# Nanobody substitutions against a bacterial P-II nitrogen regulator

The target is a bacterial P-II family nitrogen regulator.

Target sequence: MKLFVFICNKPEKMEEILEGFLEVGITGATIIDSLGMGRILATEVPIFAGLRKSFFGAATASNKTIISVIREPEKIQAAYHIIEEACGSLDDPGVGIAFTLPVESVKGLMPETE

Starting nanobody, numbered sequentially along the chain: QVQLVESGGGLVQAGDSLRLSCAASGRLSRIYRFAWFRQAPGKEREFVAAIKRHIDVSYYADSVRGRFTISKDNAKNTVNLRMNSLKSEDTAIYYCAAIRRVIFSDETLPEEVDYWGQGTQVTVSS

Predicted complex (target, then binder):
Amino acid sequence: MKLFVFICNKPEKMEEILEGFLEVGITGATIIDSLGMGRILATEVPIFAGLRKSFFGAATASNKTIISVIREPEKIQAAYHIIEEACGSLDDPGVGIAFTLPVESVKGLMPETE
Amino acid sequence: QVQLVESGGGLVQAGDSLRLSCAASGRLSRIYRFAWFRQAPGKEREFVAAIKRHIDVSYYADSVRGRFTISKDNAKNTVNLRMNSLKSEDTAIYYCAAIRRVIFSDETLPEEVDYWGQGTQVTVSS
Repeated sequence: MKLFVFICNKPEKMEEILEGFLEVGITGATIIDSLGMGRILATEVPIFAGLRKSFFGAATASNKTIISVIREPEKIQAAYHIIEEACGSLDDPGVGIAFTLPVESVKGLMPETE
Repeated sequence: QVQLVESGGGLVQAGDSLRLSCAASGRLSRIYRFAWFRQAPGKEREFVAAIKRHIDVSYYADSVRGRFTISKDNAKNTVNLRMNSLKSEDTAIYYCAAIRRVIFSDETLPEEVDYWGQGTQVTVSS
């Protein structure tokens, strides 16, 4: 059982990602409004404002973070495929980062659909 | 904007096996399911099998369960239908289908299909 985390630098793709998650039976996801370090540097330290486009790519100053507790490894692989189809390769700049963490215990997890 | 091309149809004897292939091309974003349908002469198109695109989940019509196997190759964007123990009632034009919407039911209805292939003929002689 894993916590799936995707820090998404393409928040306009969120609807497509959530549709894909539903299709593969990932029905419990939480979306958090989040800020990356690039936005903080661009808005709080003016000398870095000119670096925003070069250093941080075309990514927006804000992003969205998806979290979901996922039981099944094939759904985790499907989540990666869905994200990369919507946003492009996670190896490319400006897309974001996805990873998993082991979940030691959980309460309140709803049954997954097929 | 999505093109589906079937291949592998032909004339076979009852009890034989046949493998159909469907090559999908074009803009495949938000295509969530592929399916095979078939249409015998004088009958409506009927559901045969479906497979989800992003997870290995498959569904079968009762008439083919245990004899047919749907599979996919994501690297080549192909969908295959392996048909074993063919019967004369399996004679039909087989259509590849692609669906752009999320469907919560196992079986796919013809009205839920967004893209159809041209079809390939399968004829099973006794």

All structures and effects on binding described here come from modelling and have yet to be tested experimentally.

## 1. R30F and Y32H

The predicted effect of R30F with Y32H is a loss of binding. In the starting design, our first template, these CDR1 residues meet an acidic target helix. R30 lies against target E16 and forms a salt bridge with E19, while Y32 hydrogen-bonds to E19 and covers E19, G20 and E23. Phenylalanine removes the charge and histidine shortens the reach, so either could explain why the variant has no reliable placement.

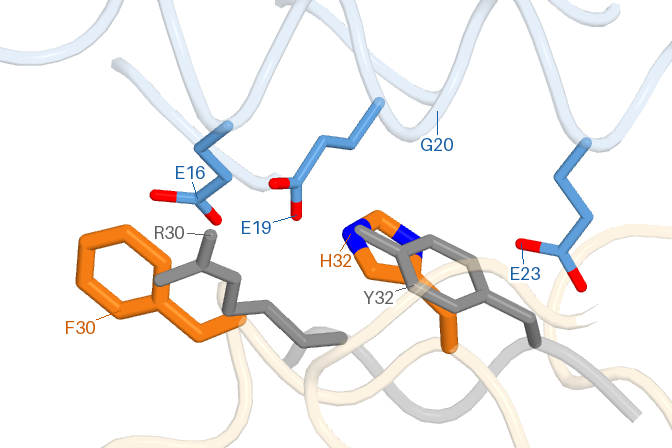
R30F and Y32H near target E16, E19, G20 and E23, with old side chains in gray, new ones in orange and target residues in blue. Dashes in these pictures mark polar contacts in a single prediction; the text follows the consensus of the predictions, so the two can differ.

## 2. Y32L and I55S

Computationally, the binder carrying Y32L and I55S binds less favorably than the template. Leucine lacks the ring and the hydroxyl that Y32 brings to target E19. In CDR2, I55 rests against target V24, E74 and K75, and serine offers little nonpolar surface in its place. The model settles on no clear pose, and we cannot separate the two effects.

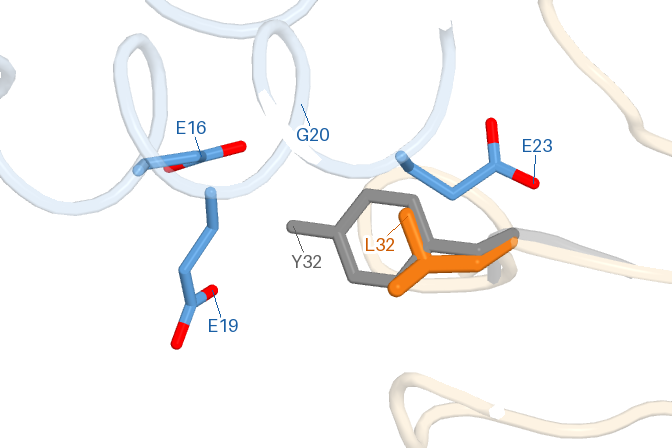
Y32L, overlaid on the template's pose, near target E16, E19, G20 and E23.

## 3. H54F

Binding after H54F is predicted to be weaker. The binder's H54, in CDR2, leans on target I82 and hydrogen-bonds to E85. Phenylalanine keeps a ring but cannot make that bond, which may be the cost in this template. The variant's placement is too uncertain to show what the new ring touches.

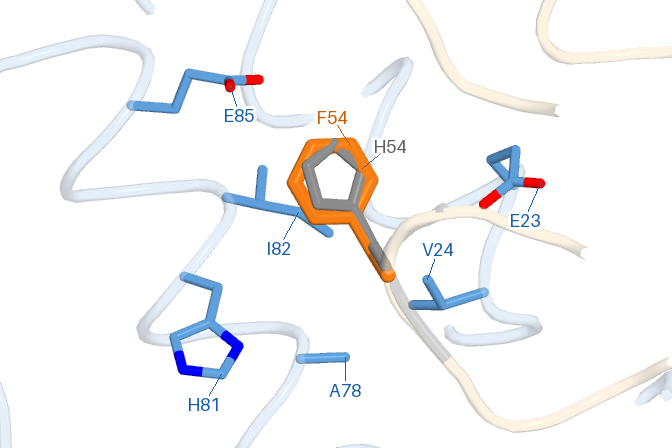
H54F, overlaid on the template's pose, near target V24, A78, H81, I82 and E85.

## 4. L28F

For L28F, the prediction is essentially no effect. The binder's L28, in CDR1, only grazes target E85, and F28 makes no persistent contact. There seems to be little here for a larger hydrophobic group to bury against, so we keep the leucine.

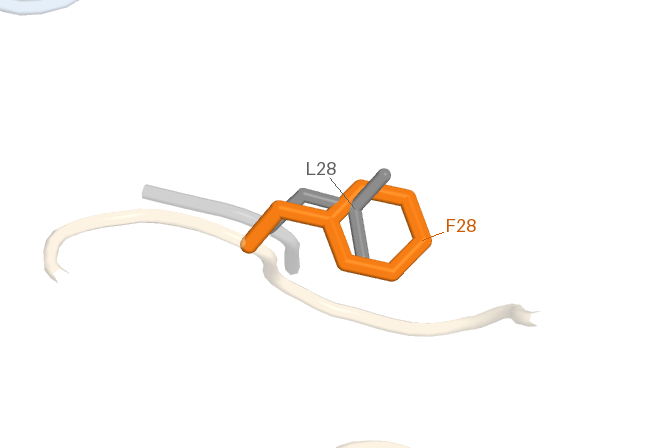
L28F, with no target residue close enough to be drawn.

## 5. L28V, Y32P and I55P

If the binder acquires L28V, Y32P and I55P, the complex is expected to be less stable. Position 28 is peripheral, but the prolines replace the side chains that cover target E19, G20 and E23 and target V24, E74 and K75. They also constrain the backbone of both loops. Lost surface or altered loop shape could account for the poorly defined complex.

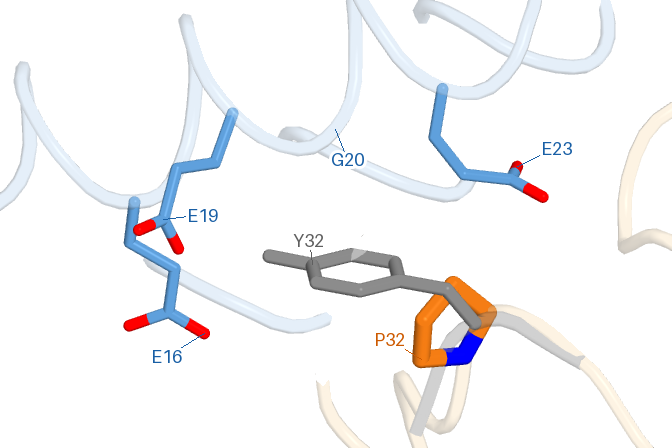
Y32P, overlaid on the template's pose, near target E16, E19, G20 and E23.

## 6. R53K

Predicted affinity for the R53K variant goes down. The binder's R53, in CDR2, forms a salt bridge with target E85, and the lysine variant cannot be docked with confidence. Since the charge is preserved, I infer that the site depends on arginine's longer reach or on its flat guanidinium group, which can engage both oxygens of a carboxylate.

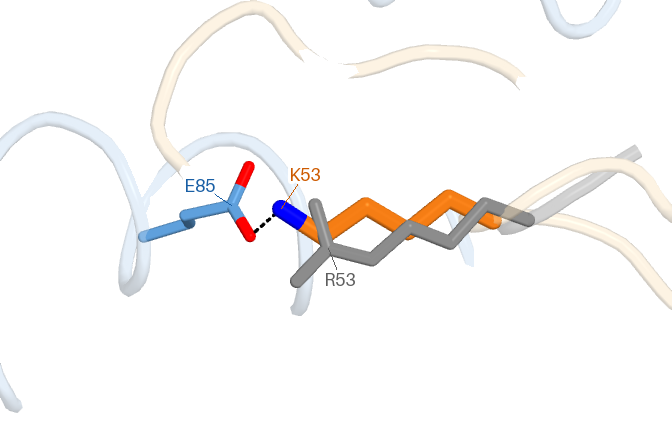
R53K beside target E85.

## 7. L28G, S29T and R53P

The computed verdict on L28G, S29T and R53P together is a loss. The binder's L28 and S29 only brush the target, both at E85 and S29 also at E16. Proline at 53 gives up the salt bridge to E85, my first suspect given the lysine result. Glycine could also loosen CDR1, however, and there is no dependable pose to settle the matter.

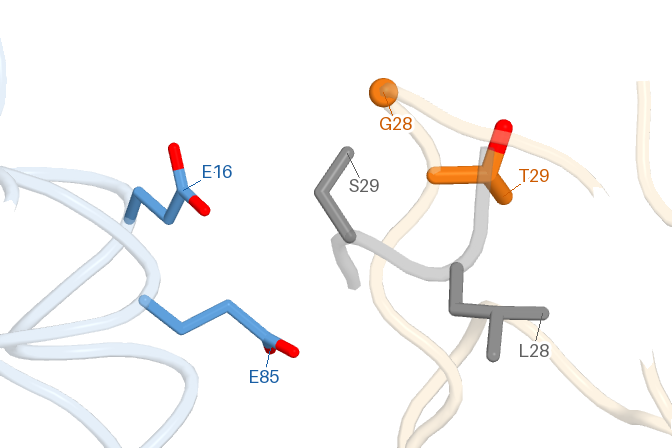
S29T and L28G, overlaid on the template's pose, near target E16 and E85.

## 8. S29N, R30W and I55A

In the calculation, the binder carrying S29N, R30W and I55A compares unfavorably with the template. Tryptophan cannot replace the salt bridge from R30 to target E19, and alanine removes most of the side chain that meets V24, E74 and K75. With those changes alongside it and the binding mode unresolved, we learn little about asparagine at 29.

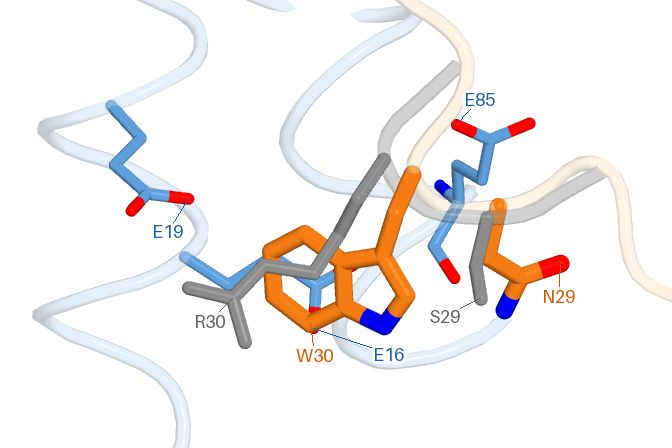
R30W and S29N, overlaid on the template's pose, near target E16, E19 and E85.

## 9. Y32N

Modelled binding after Y32N is weaker, and no convincing pose emerges. Asparagine can donate a hydrogen bond, but it is probably too short to reach target E19 as tyrosine does, and too small to cover G20 and E23. With position 32 changed alone, the result suggests that polarity is not enough here.

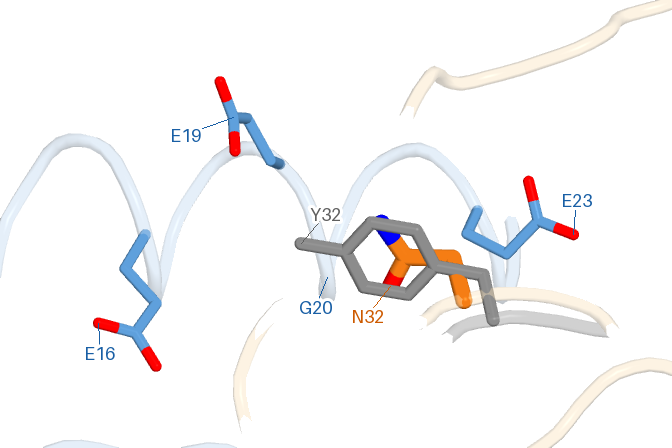
Y32N near target E16, E19, G20 and E23.

## 10. I55F

I55F is predicted to be unfavorable. The binder's isoleucine sits against target V24, E74 and K75, and phenylalanine keeps the hydrophobicity while changing size and shape. The site may prefer a branched aliphatic group to a flat ring, although the variant's orientation is too uncertain to demonstrate a clash. The starting design is still the template.

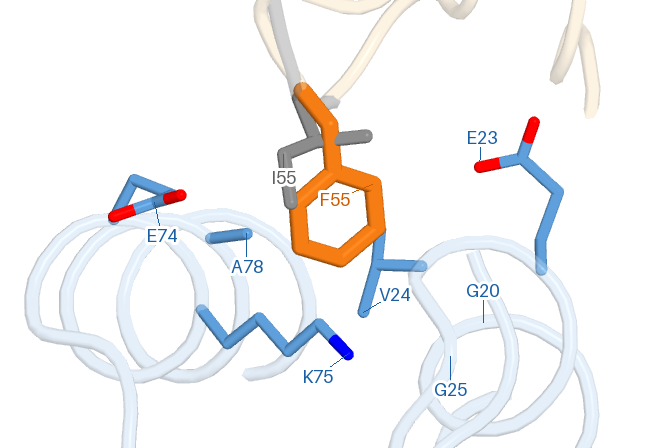
I55F, overlaid on the template's pose, near target V24, E74, K75 and their neighbors.

## 11. Y32W

With Y32W in the binder, the complex is expected to be more stable. Tryptophan retains the hydrogen bond to target E19 and the contacts with E19, G20 and E23, and it extends to E16. Because G20 has no side chain, it leaves room on the helix for a broad ring. The indole plausibly fills that space while still supplying a donor, a combination that histidine, leucine, proline and asparagine cannot match. This variant becomes the template.

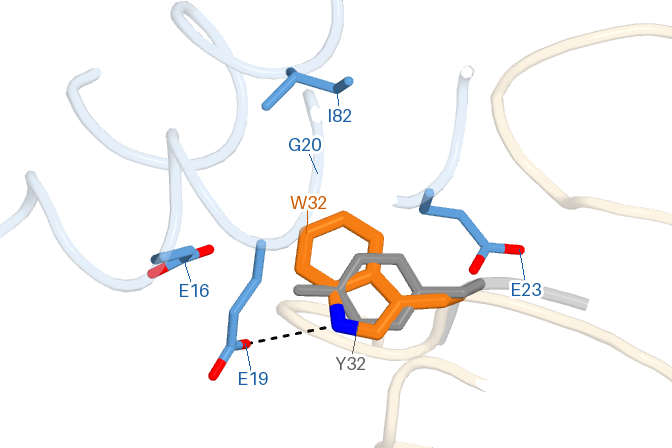
Y32W near target E16, E19, G20, E23 and I82.

## 12. K52T

Predicted affinity for the K52T variant falls. In CDR2, K52 lies along target E23 and hydrogen-bonds to its backbone, whereas the shorter threonine hardly reaches that residue. The binder's V102, in CDR3, also loses its contact with E23. The binder's R33 gains a contact and a salt bridge there, but apparently this does not compensate. We keep K52.

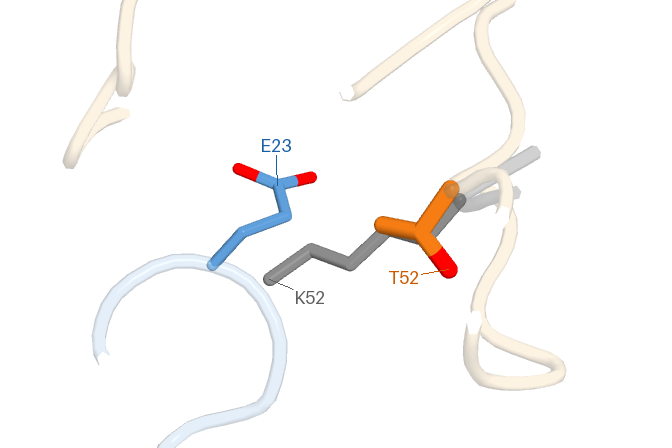
K52T beside target E23.

## 13. R30T

The prediction for R30T is a large loss. In the W32 template, R30 forms salt bridges with target E15 and E19 and lies against E16. Threonine is short and neutral, and the variant no longer has a well-defined pose. Together with the variants carrying phenylalanine and tryptophan here, this points to a need for a long, positive side chain among these glutamates.

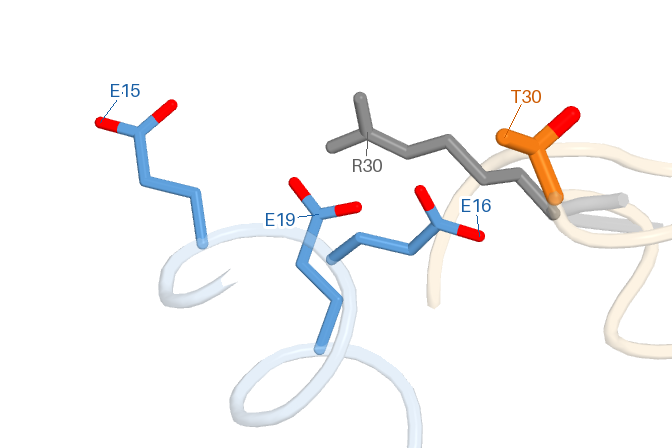
R30T near target E15, E16 and E19.

## 14. S29N and H54F

Computationally, the binder carrying S29N and H54F binds more favorably than the template. Where S29 only skimmed the surface, N29 hydrogen-bonds to target E16 and to the backbone of E85, linking two helices. F54 gives up histidine's hydrogen bond but nestles against H81, I82 and E85. The binder's R27 also comes close to target K13, a potentially repulsive pairing.

H54F alone was predicted to weaken the starting design, so its value may depend on W32 or N29, and we cannot divide the credit here. Both substitutions enter the template.

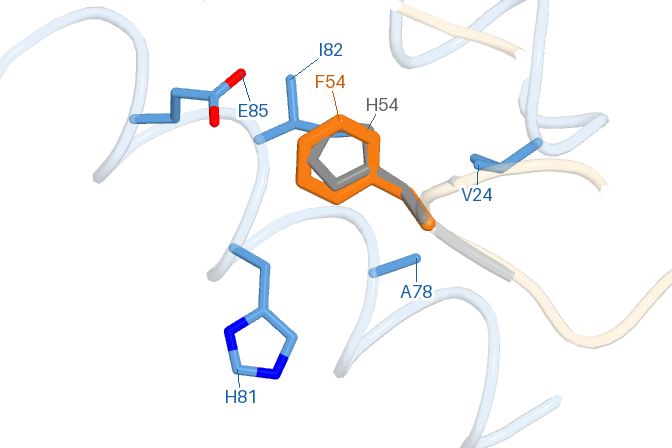
H54F near target V24, A78, H81, I82 and E85.

## 15. N29S and F54Y

Binding after N29S and F54Y is predicted to be much weaker. Returning to serine removes the hydrogen bonds to target E16 and the E85 backbone. Y54 touches H81, I82 and E85 just as phenylalanine does, but the binder's R53 loses its salt bridge to E85. The separation of binder R27 from target K13 evidently does not make up for this. The missing polar contacts are a likely cause, though the added hydroxyl may contribute, and the template stands.

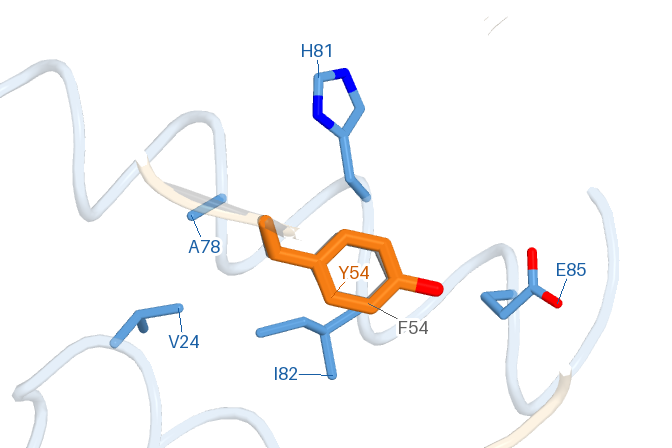
F54Y near target V24, A78, H81, I82 and E85.

## 16. N29S and W32L

The pairing of N29S and W32L is computed to be strongly unfavorable, with no trustworthy placement. It removes the amide that links target E16 and E85, along with the indole that covers E16, E19, G20 and E23 and bonds to E19. CDR1 probably loses much of its hold, although neither substitution is isolated.

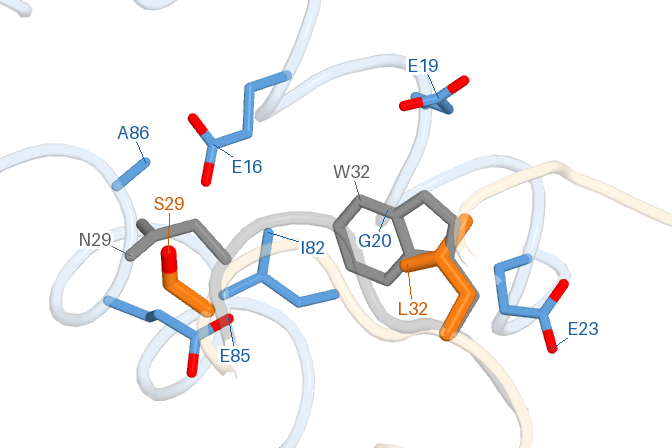
W32L and N29S, overlaid on the template's pose, near target E16, E19, G20, E23 and E85.

## 17. I103Y, F104M and T108I

Once the binder acquires I103Y, F104M and T108I, all in CDR3, the complex is expected to be more stable. Their own contacts do not explain why. Y103 only grazes target E23, as isoleucine did, M104 loses phenylalanine's contact with L22, and position 108 has no lasting contact before or after.

Elsewhere, the binder's R33 gains a contact and a salt bridge with E23, this time with K52 still in place. An indirect adjustment of the loops is plausible, but no single substitution can be credited. All three are carried forward.

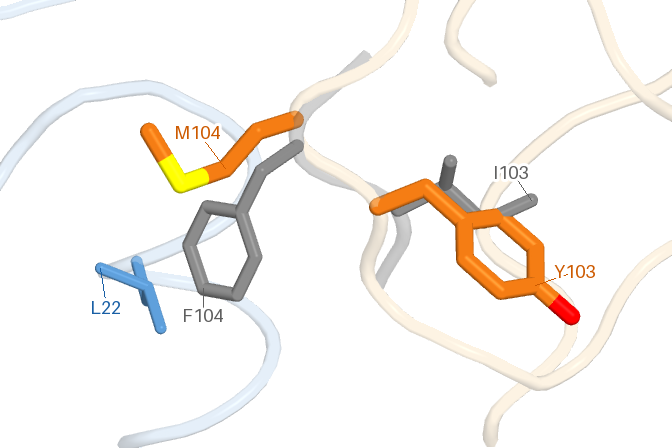
F104M and I103Y, with target L22.

## The final design and the target's preferences

The last variant is the best overall, carrying S29N, Y32W, H54F, I103Y, F104M and T108I. Its interface is modelled with confidence, and its predicted binding is far better than that of the starting design.

Final sequence: QVQLVESGGGLVQAGDSLRLSCAASGRLNRIWRFAWFRQAPGKEREFVAAIKRFIDVSYYADSVRGRFTISKDNAKNTVNLRMNSLKSEDTAIYYCAAIRRVYMSDEILPEEVDYWGQGTQVTVSS

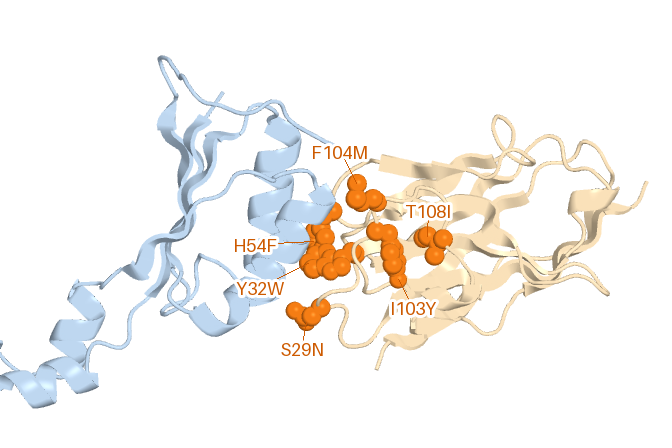
The final complex, with the target in pale blue, the binder in pale orange and side chains that differ from the start as orange spheres.

The predictions favor long, basic side chains against this glutamate-rich helical surface: binder R30 for target E15 and E19, R53 for E85, and K52 for the backbone of E23, with R33 pairing with the E23 side chain. They also favor a broad aromatic donor at binder position 32, best supplied by tryptophan, to cover target G20 and bond to E19.

Alongside W32, the preferred pair is N29, bridging target E16 and the E85 backbone, and F54, lying against H81, I82 and E85. Isoleucine remains the choice at 55 for target V24, E74 and K75, while binder V102 adds contact with E19, L22 and E23. The CDR3 set of Y103, M104 and I108 is favored as a group.

The models argue against neutral residues at 30, smaller side chains at 32, threonine at 52, even a conservative lysine at 53, and phenylalanine at 55. The variants containing proline also fare poorly, and extra bulk at 28 brings no predicted benefit.